An exposed β-strand poses a double problem for a binder: its backbone needs hydrogen-bond partners, while the mix of hydrophobic, polar and charged side chains around it needs a complementary surface. Here that site belonged to a DNA alkylation repair protein from Paenibacillaceae, possibly one domain of it, and the binder was a 73-residue minibinder.

Target sequence: MNNQPYYCPSCRSNRYKFKQVITYTQPFYKDAVTGEVVERMEPELVHEPEAVIQCQVCGFEGNELRFIKQAEREPRR

Starting binder: QPASRAAAGRLLIWNTWRVRIPLDFDDGTVEIVLRDGGRSFRSSFRFTGLSREALNRAIARHIQEATLRFARQ

Predicted complex (target, then binder):
């Protein structure tokens, strides 16, 4: 279990059910007339300079630092 | 939004997938979302693997399958 000191900046939840949001791109070719996929290329992870975290209680998304800073403002973790 | 370029009767499209991964692999549901204008596609799967490499491969496999289903909508 990852013991990260996160609080949600929106709902102030301190439960440990946070998710990271990551992004992939996938190029593919589609027939212009039929709409059928003719070739799929390998999906690629998009590098993000900062981790994006989503609160599973209220759905708020933001950079990881915001969740960490919120936890520092709370009286107890 | 996907970018496209027609070449010899084919369109090249780039889909951008947002993937929500658990921070805790012990009880992990991975959620894959594609939104394209007024359309959306959502898929999820349970992942109990123990490595980042296995997770990345599972995500890539699911995106390949989702692309076929989404492109037909």
């Amino acid at each position: 279990m990852n013991n990260q000191p996160y609080y949600c900046p929106s709902c102030r939840s301190n439960r440990y059910k946070f998710k990271q949001v990551i992004t992939y791109t996938q190029p593919f070719y589609k027939d212009a007339v039929t709409g059928e996929v003719v070739e799929r290329m390998e999906p690629e992870l998009v590098h993000e300079p900062e981790a994006v975290i989503q609160c599973q209680v209220c759905g708020f998304e933001g950079n990881e630092l915001r969740f960490i800073k919120q936890a520092e403002r709370e009286p107890r973790r | 939004q996907p970018a496209s370029r027609a070449a010899a009767g084919r369109l090249l499209i780039w889909n951008t997938w947002r993937v929500r991964i658990p921070l805790d692999f012990d009880d992990g549901t991975v959620e894959i979302v594609l939104r394209d204008g007024g359309r959306s596609f959502r898929s999820s799967f349970r992942f109990t693997g123990l490595s980042r490499e296995a997770l990345n491969r599972a995500i890539a496999r699911h995106i390949q399958e989702a692309t076929l289903r989404f492109a037909r909508q």

All structures and binding changes were computed, and none was checked by experiment. In the starting design, the first running best, the binder's second strand paired with the target backbone from Q20 to K30, while its helix lay against target Y24, Q26, F28, R40 and P43.

Provided R18Y+L23F was present, the predicted hold on the target stayed about the same. Binder Y18 traded a salt bridge with target E61 for packing on target T25. The pose shifted, and binder F23 left target Y6, F18 and K19 to touch target I22 and pair with the backbone of target Q20. The starting design was retained.

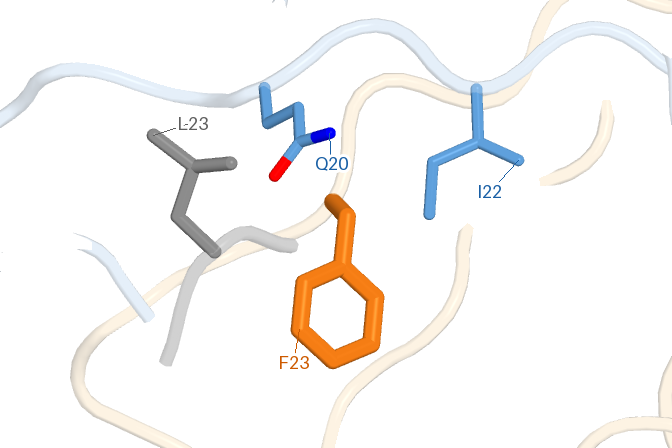
L23F near target Q20 and I22, with the old binder laid onto the new pose, the old side chain gray, the new one orange and target residues blue. Here and below, any dashes link polar atoms that lie close in one sampled model; the text follows the consensus of the predictions, so the two can differ.

Following N15M+D26R, the complex showed improved predicted binding, and this mutant became the running best. Binder M15 kept the backbone bond to target Q26 and the packing on target F28, while position 26 made no lasting contact either way. Methionine may have suited the aromatic ring better, but neither mutation was tested alone.

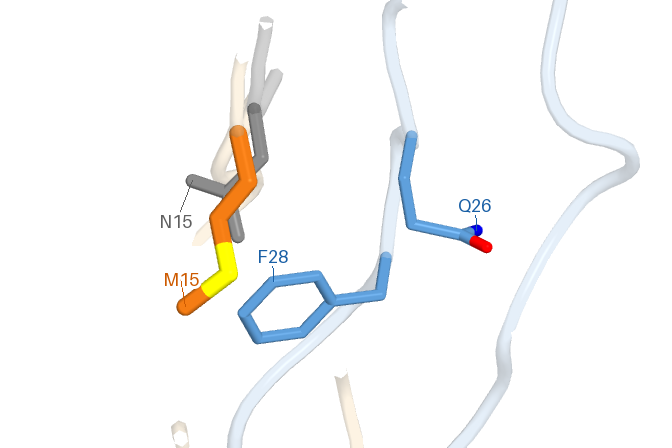
N15M beside target Q26 and F28.

Note on R10W+L23H+Q64E+Q73Y: predicted affinity weakened, and the mutant was dropped. Binder W10 lost the salt bridge to target E39, and binder E64 lost hydrogen bonds to target R40 and M41. Binder H23 gained a bond to the backbone of target F18, and position 73 stayed out of the interface. The lost polar contacts plausibly outweighed the gains.

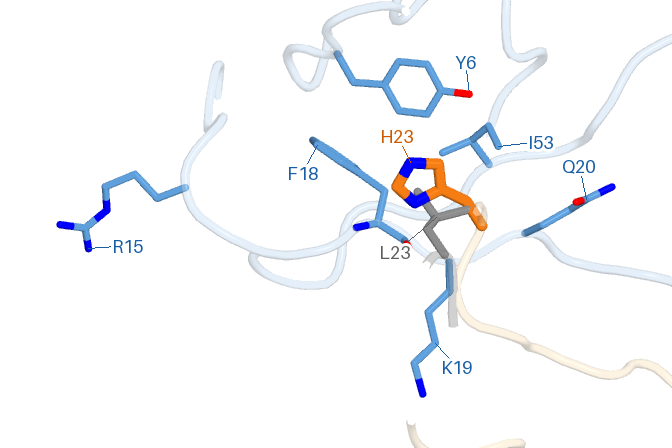
L23H among target Y6, F18, K19 and Q20.

Next came W17N+L23D+I63W+L68D, which badly hurt predicted binding and was discarded. No reliable pose emerged, so new contacts could not be read. Binder L23 had rested on target Y6 and F18, and binder L68 on target V37 and R40. Placing carboxylates there, or crowding target Y24 and P43 with binder W63, may have been costly.

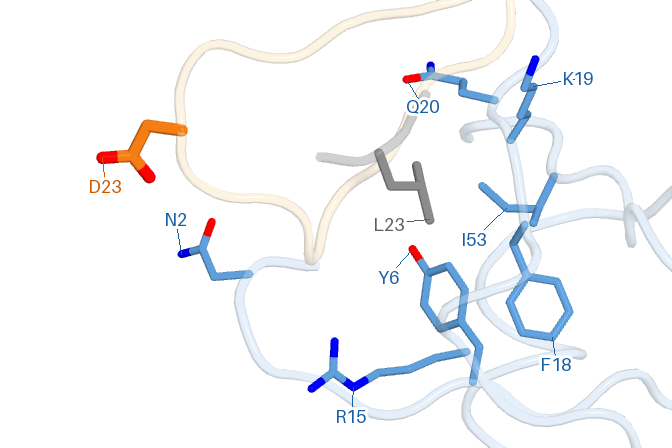
L23D laid onto the earlier design's pose, near target Y6, F18, K19 and Q20.

With V19H+L68Y in place, the binder was predicted to fall far short of the running best, which was kept. The complex could not be modelled with confidence. Binder V19 had packed against target I22 and Y24, where a larger, more polar histidine might fit poorly, though the tyrosine could also have contributed.

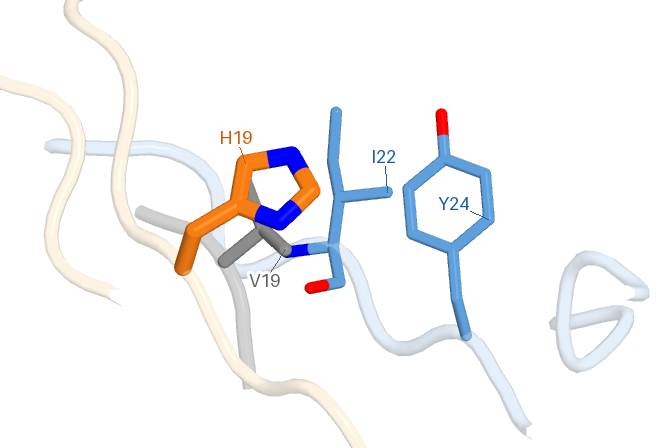
V19H beside target I22 and Y24.

The binder was then modified through P22A+T67I, and its computed affinity fell sharply, so neither mutation was kept. Binder A22 packed on target K19, which proline had only grazed. Binder I67 retained target Q26 but lost target F28, and the pose shifted. These contacts did not readily explain so large a loss.

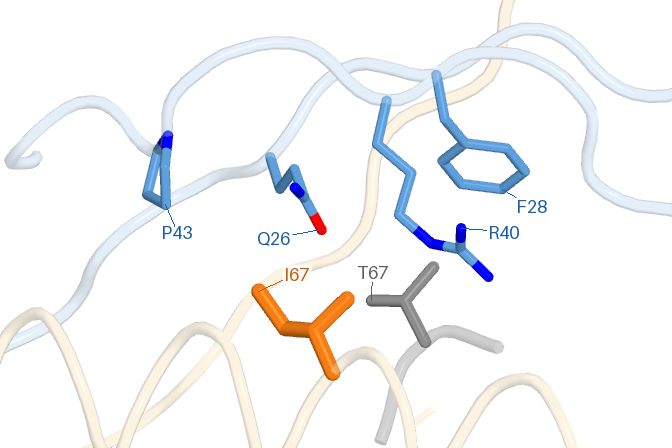
T67I among target Q26, F28, R40 and P43.

When I21V+L68F was present, the modelled hold remained similar, and the running best stood. Binder V21 kept its backbone bond to target Q20 but no longer packed on target I22. Binder F68 stayed against target R40 and lost target V37. Those lost contacts seemed dispensable.

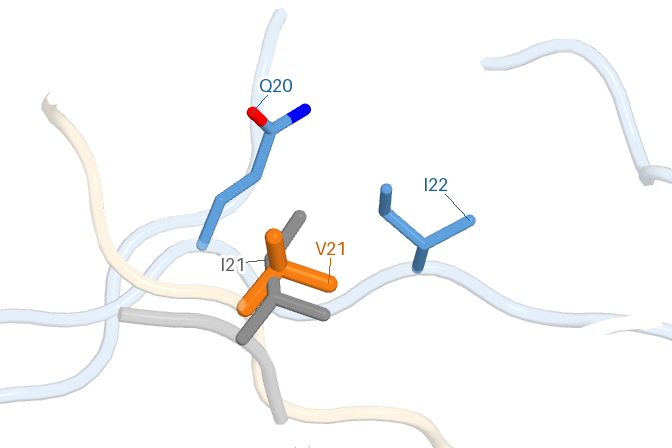
I21V beside target Q20 and I22.

Following L23V, predicted binding was essentially unchanged, and leucine stayed. The smaller valine still reached target Y6, F18 and K19, exchanging packing on target Q20 for a backbone bond to target F18, apparently an even trade.

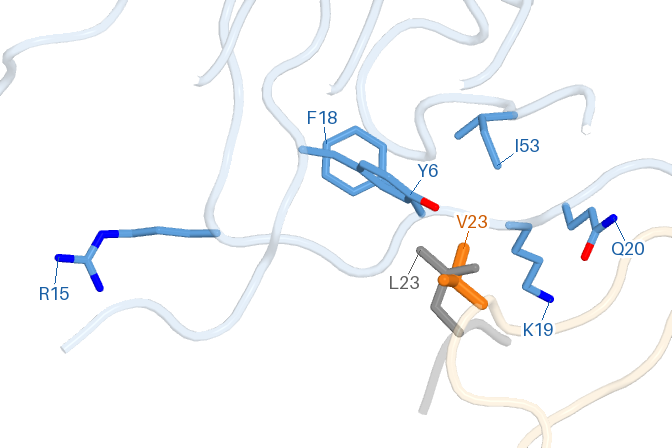
L23V among target Y6, F18, K19 and Q20.

Note on R18L+R20M+A60P+Q64N: expected affinity was left about as it was, and none was adopted. Removing the binder's arginines cost a salt bridge to target E61 and a hydrogen bond to target Q54. Binder P60 still touched target P43. Binder L18 added packing on target T23, and binder N64 and T67 bonded to target Q26, perhaps offsetting those losses and the broken bonds to target R40 and M41.

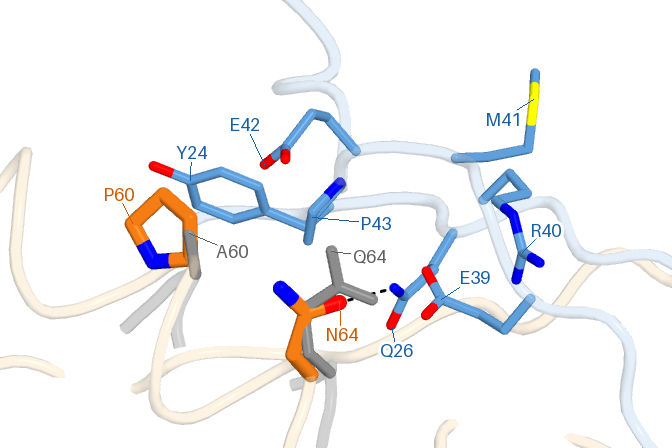
Q64N and A60P near target Y24, Q26, R40, M41 and P43.

Next came P22W, which helped predicted binding and joined the running best. Where proline had scarcely reached target K19, tryptophan packed on target K19 and V21 and hydrogen-bonded to target Q54. Its broad ring and NH donor likely suited this partly polar patch. The pose also shifted, with binder R5 bridging to target E39 and binder R10 to target D31. Similar shifts had accompanied neutral and harmful mutants, so movement alone seemed an insufficient explanation.

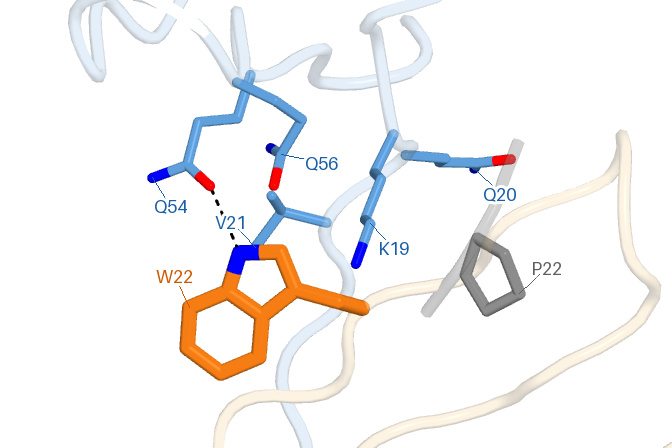
P22W near target K19, V21 and Q54, with the old binder laid onto the new pose.

With W14R in place, the binder roughly matched the running best in predicted affinity, and tryptophan was retained. Arginine lost target M41 but still lay against target P27 and Y29, suggesting that its long aliphatic stem could stand in for the ring.

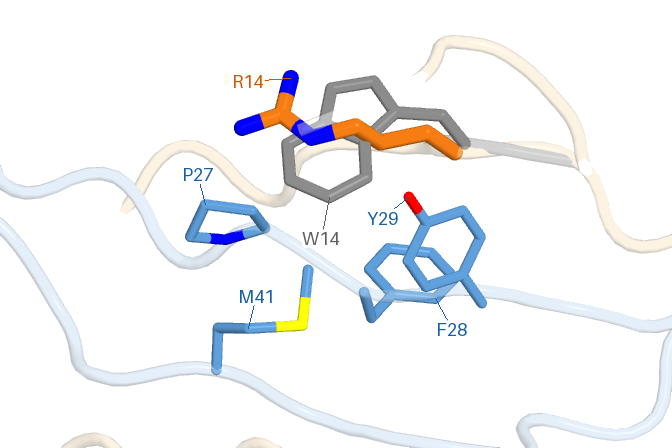
W14R beside target P27, Y29 and M41.

The binder was modified through L23V+A60R+T67S+L68A, and its predicted affinity rose, so all four were carried forward. Binder R60 packed on target Y24 and formed a salt bridge with target E42, which alanine had hardly approached. Binder V23 kept the backbone bond to target Q20, binder S67 kept the hydrogen bonds to target Q26 and R40, and binder A68 largely withdrew from target R40. The arginine offered a plausible reason, but its contribution was not isolated.

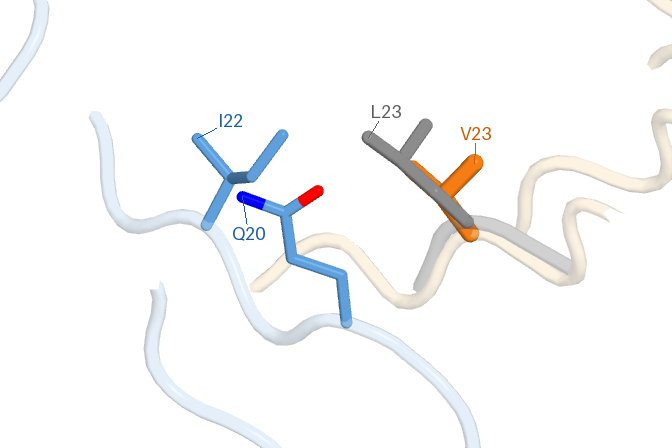
L23V beside target Q20 and I22.

Once R20N+A68K was present, the predicted hold loosened greatly, and the mutant was rejected. Binder N20 lost the salt bridge to target E61 and only brushed target I22 and T23. Binder K68 lay against target R40, bringing like charges together. Either could have mattered; replacing binder R20 had been tolerated earlier, but in a pose where it lacked this bridge.

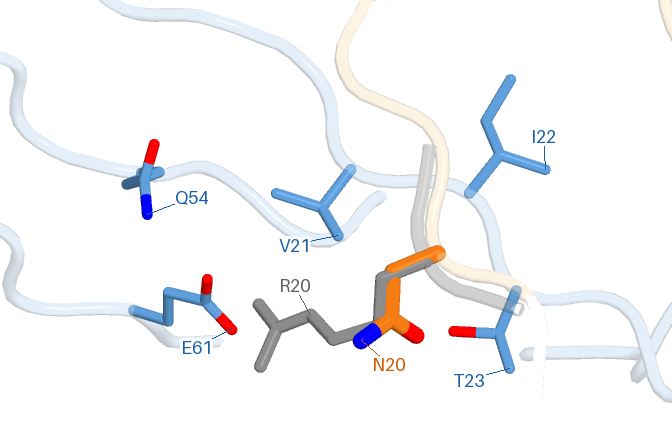
R20N near target I22, T23 and E61.

Following N56D, the complex showed about the same computed binding, so asparagine stayed. Aspartate turned a glancing contact with target Y24 into a hydrogen bond, a gain perhaps cancelled by the cost of desolvating its charge.

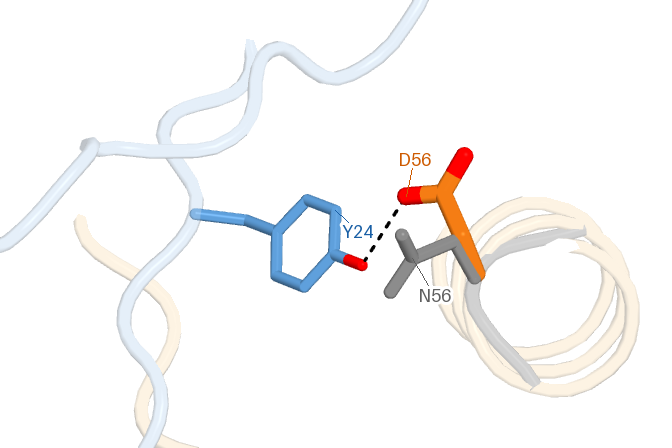
N56D beside target Y24.

Note on I21A: predicted affinity was left much as before, and the mutation was not kept. Alanine lost side-chain packing on target I22 but preserved the backbone bond to it. Small packing gains elsewhere, including binder F25 on target I53, may have compensated.

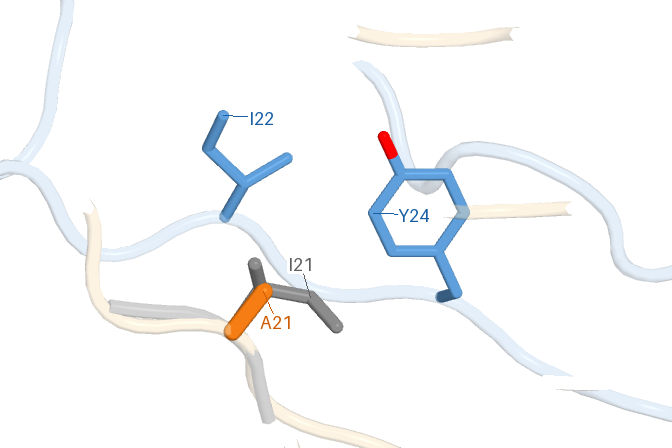
I21A beside target I22 and Y24.

Next came R10K, which made no clear difference to predicted binding and was set aside. Arginine had formed salt bridges with target D31 and E36, whereas lysine only skimmed target D31. Those bridges apparently contributed little, as is common for charge pairs exposed to water.

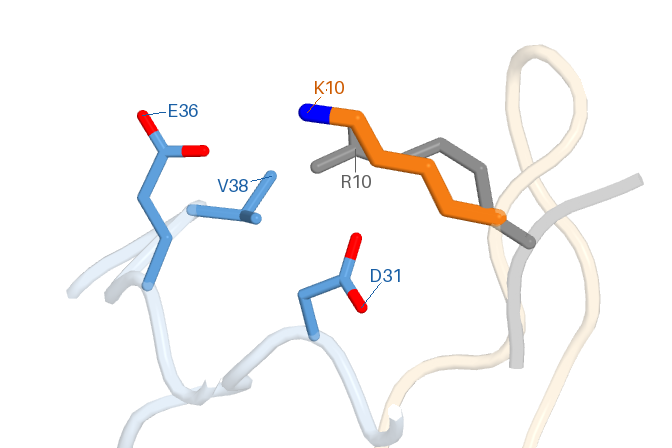
R10K near target D31, E36 and V38.

With I21V in place, the binder was predicted to be level with the running best, which stood. Valine kept both the backbone bond and the packing with target I22 and also touched target Y24. Like alanine, it suggested that side-chain size mattered little here.

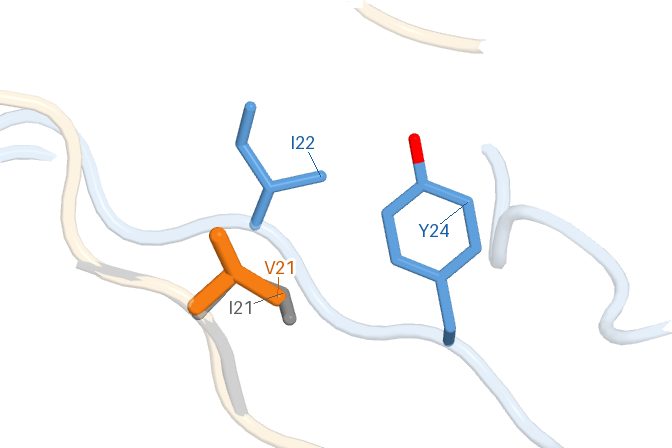
I21V beside target I22 and Y24.

The binder was modified through I21V+F25L, and its modelled affinity held steady, so neither mutation was adopted. Binder V21 again touched target I22 and Y24, while binder position 25 moved from target Q20 to target Y6, F18 and K19. The broader contact brought no evident benefit.

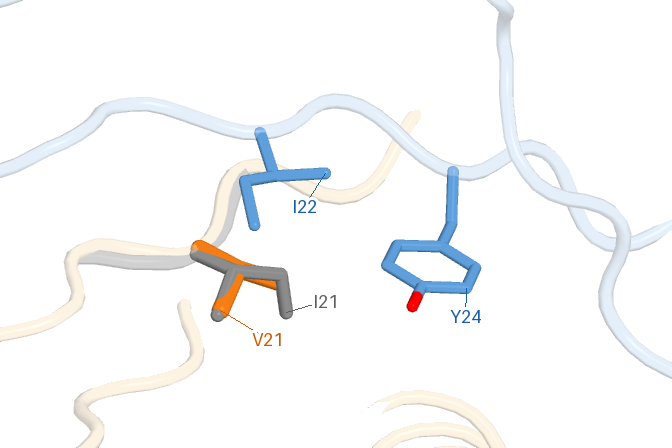
I21V, from I21V+F25L, beside target I22 and Y24.

The best design overall carried N15M+P22W+L23V+D26R+A60R+T67S+L68A. It was predicted to bind far better than the start, with a confidently modelled interface.

Final binder: QPASRAAAGRLLIWMTWRVRIWVDFRDGTVEIVLRDGGRSFRSSFRFTGLSREALNRAIRRHIQEASARFARQ

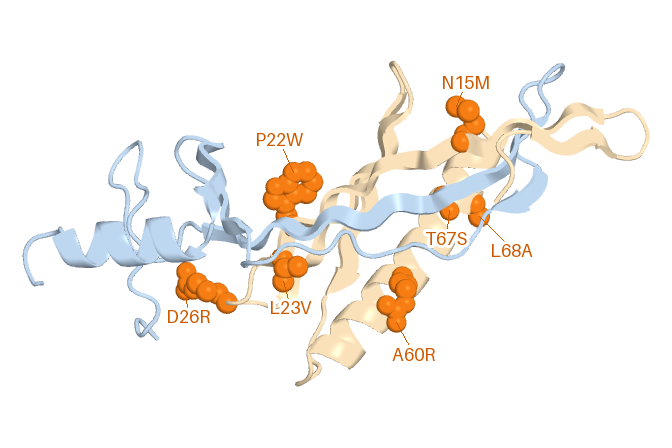
The whole final complex, with the target pale blue, the binder pale orange and side chains that differ from the start as orange spheres.

The predictions favored a binder strand, L11 to V23, paired along the target backbone from A32 to Q20, in a register shifted by two residues from the start. The clearest side-chain preference was tryptophan at binder position 22, packing on target K19 and bonding to target Q54. With support only from combined mutants, they also favored methionine at binder 15 against target F28, a compact hydrophobe at binder 19 against target Y24, and arginines at binder 20 and 60 facing target E61 and E42. On the helix, an amide at binder 64 and a small hydroxyl at binder 67 served target Q26 and R40.

Binder positions 10, 14, 21, 25 and 56 each tolerated some substitution without predicted gain. The changes to avoid, all seen only in combination, were histidine at binder 19, aspartate at 23, glutamate at 64, isoleucine at 67, charge at 68, and loss of the salt bridge from binder R20 to target E61.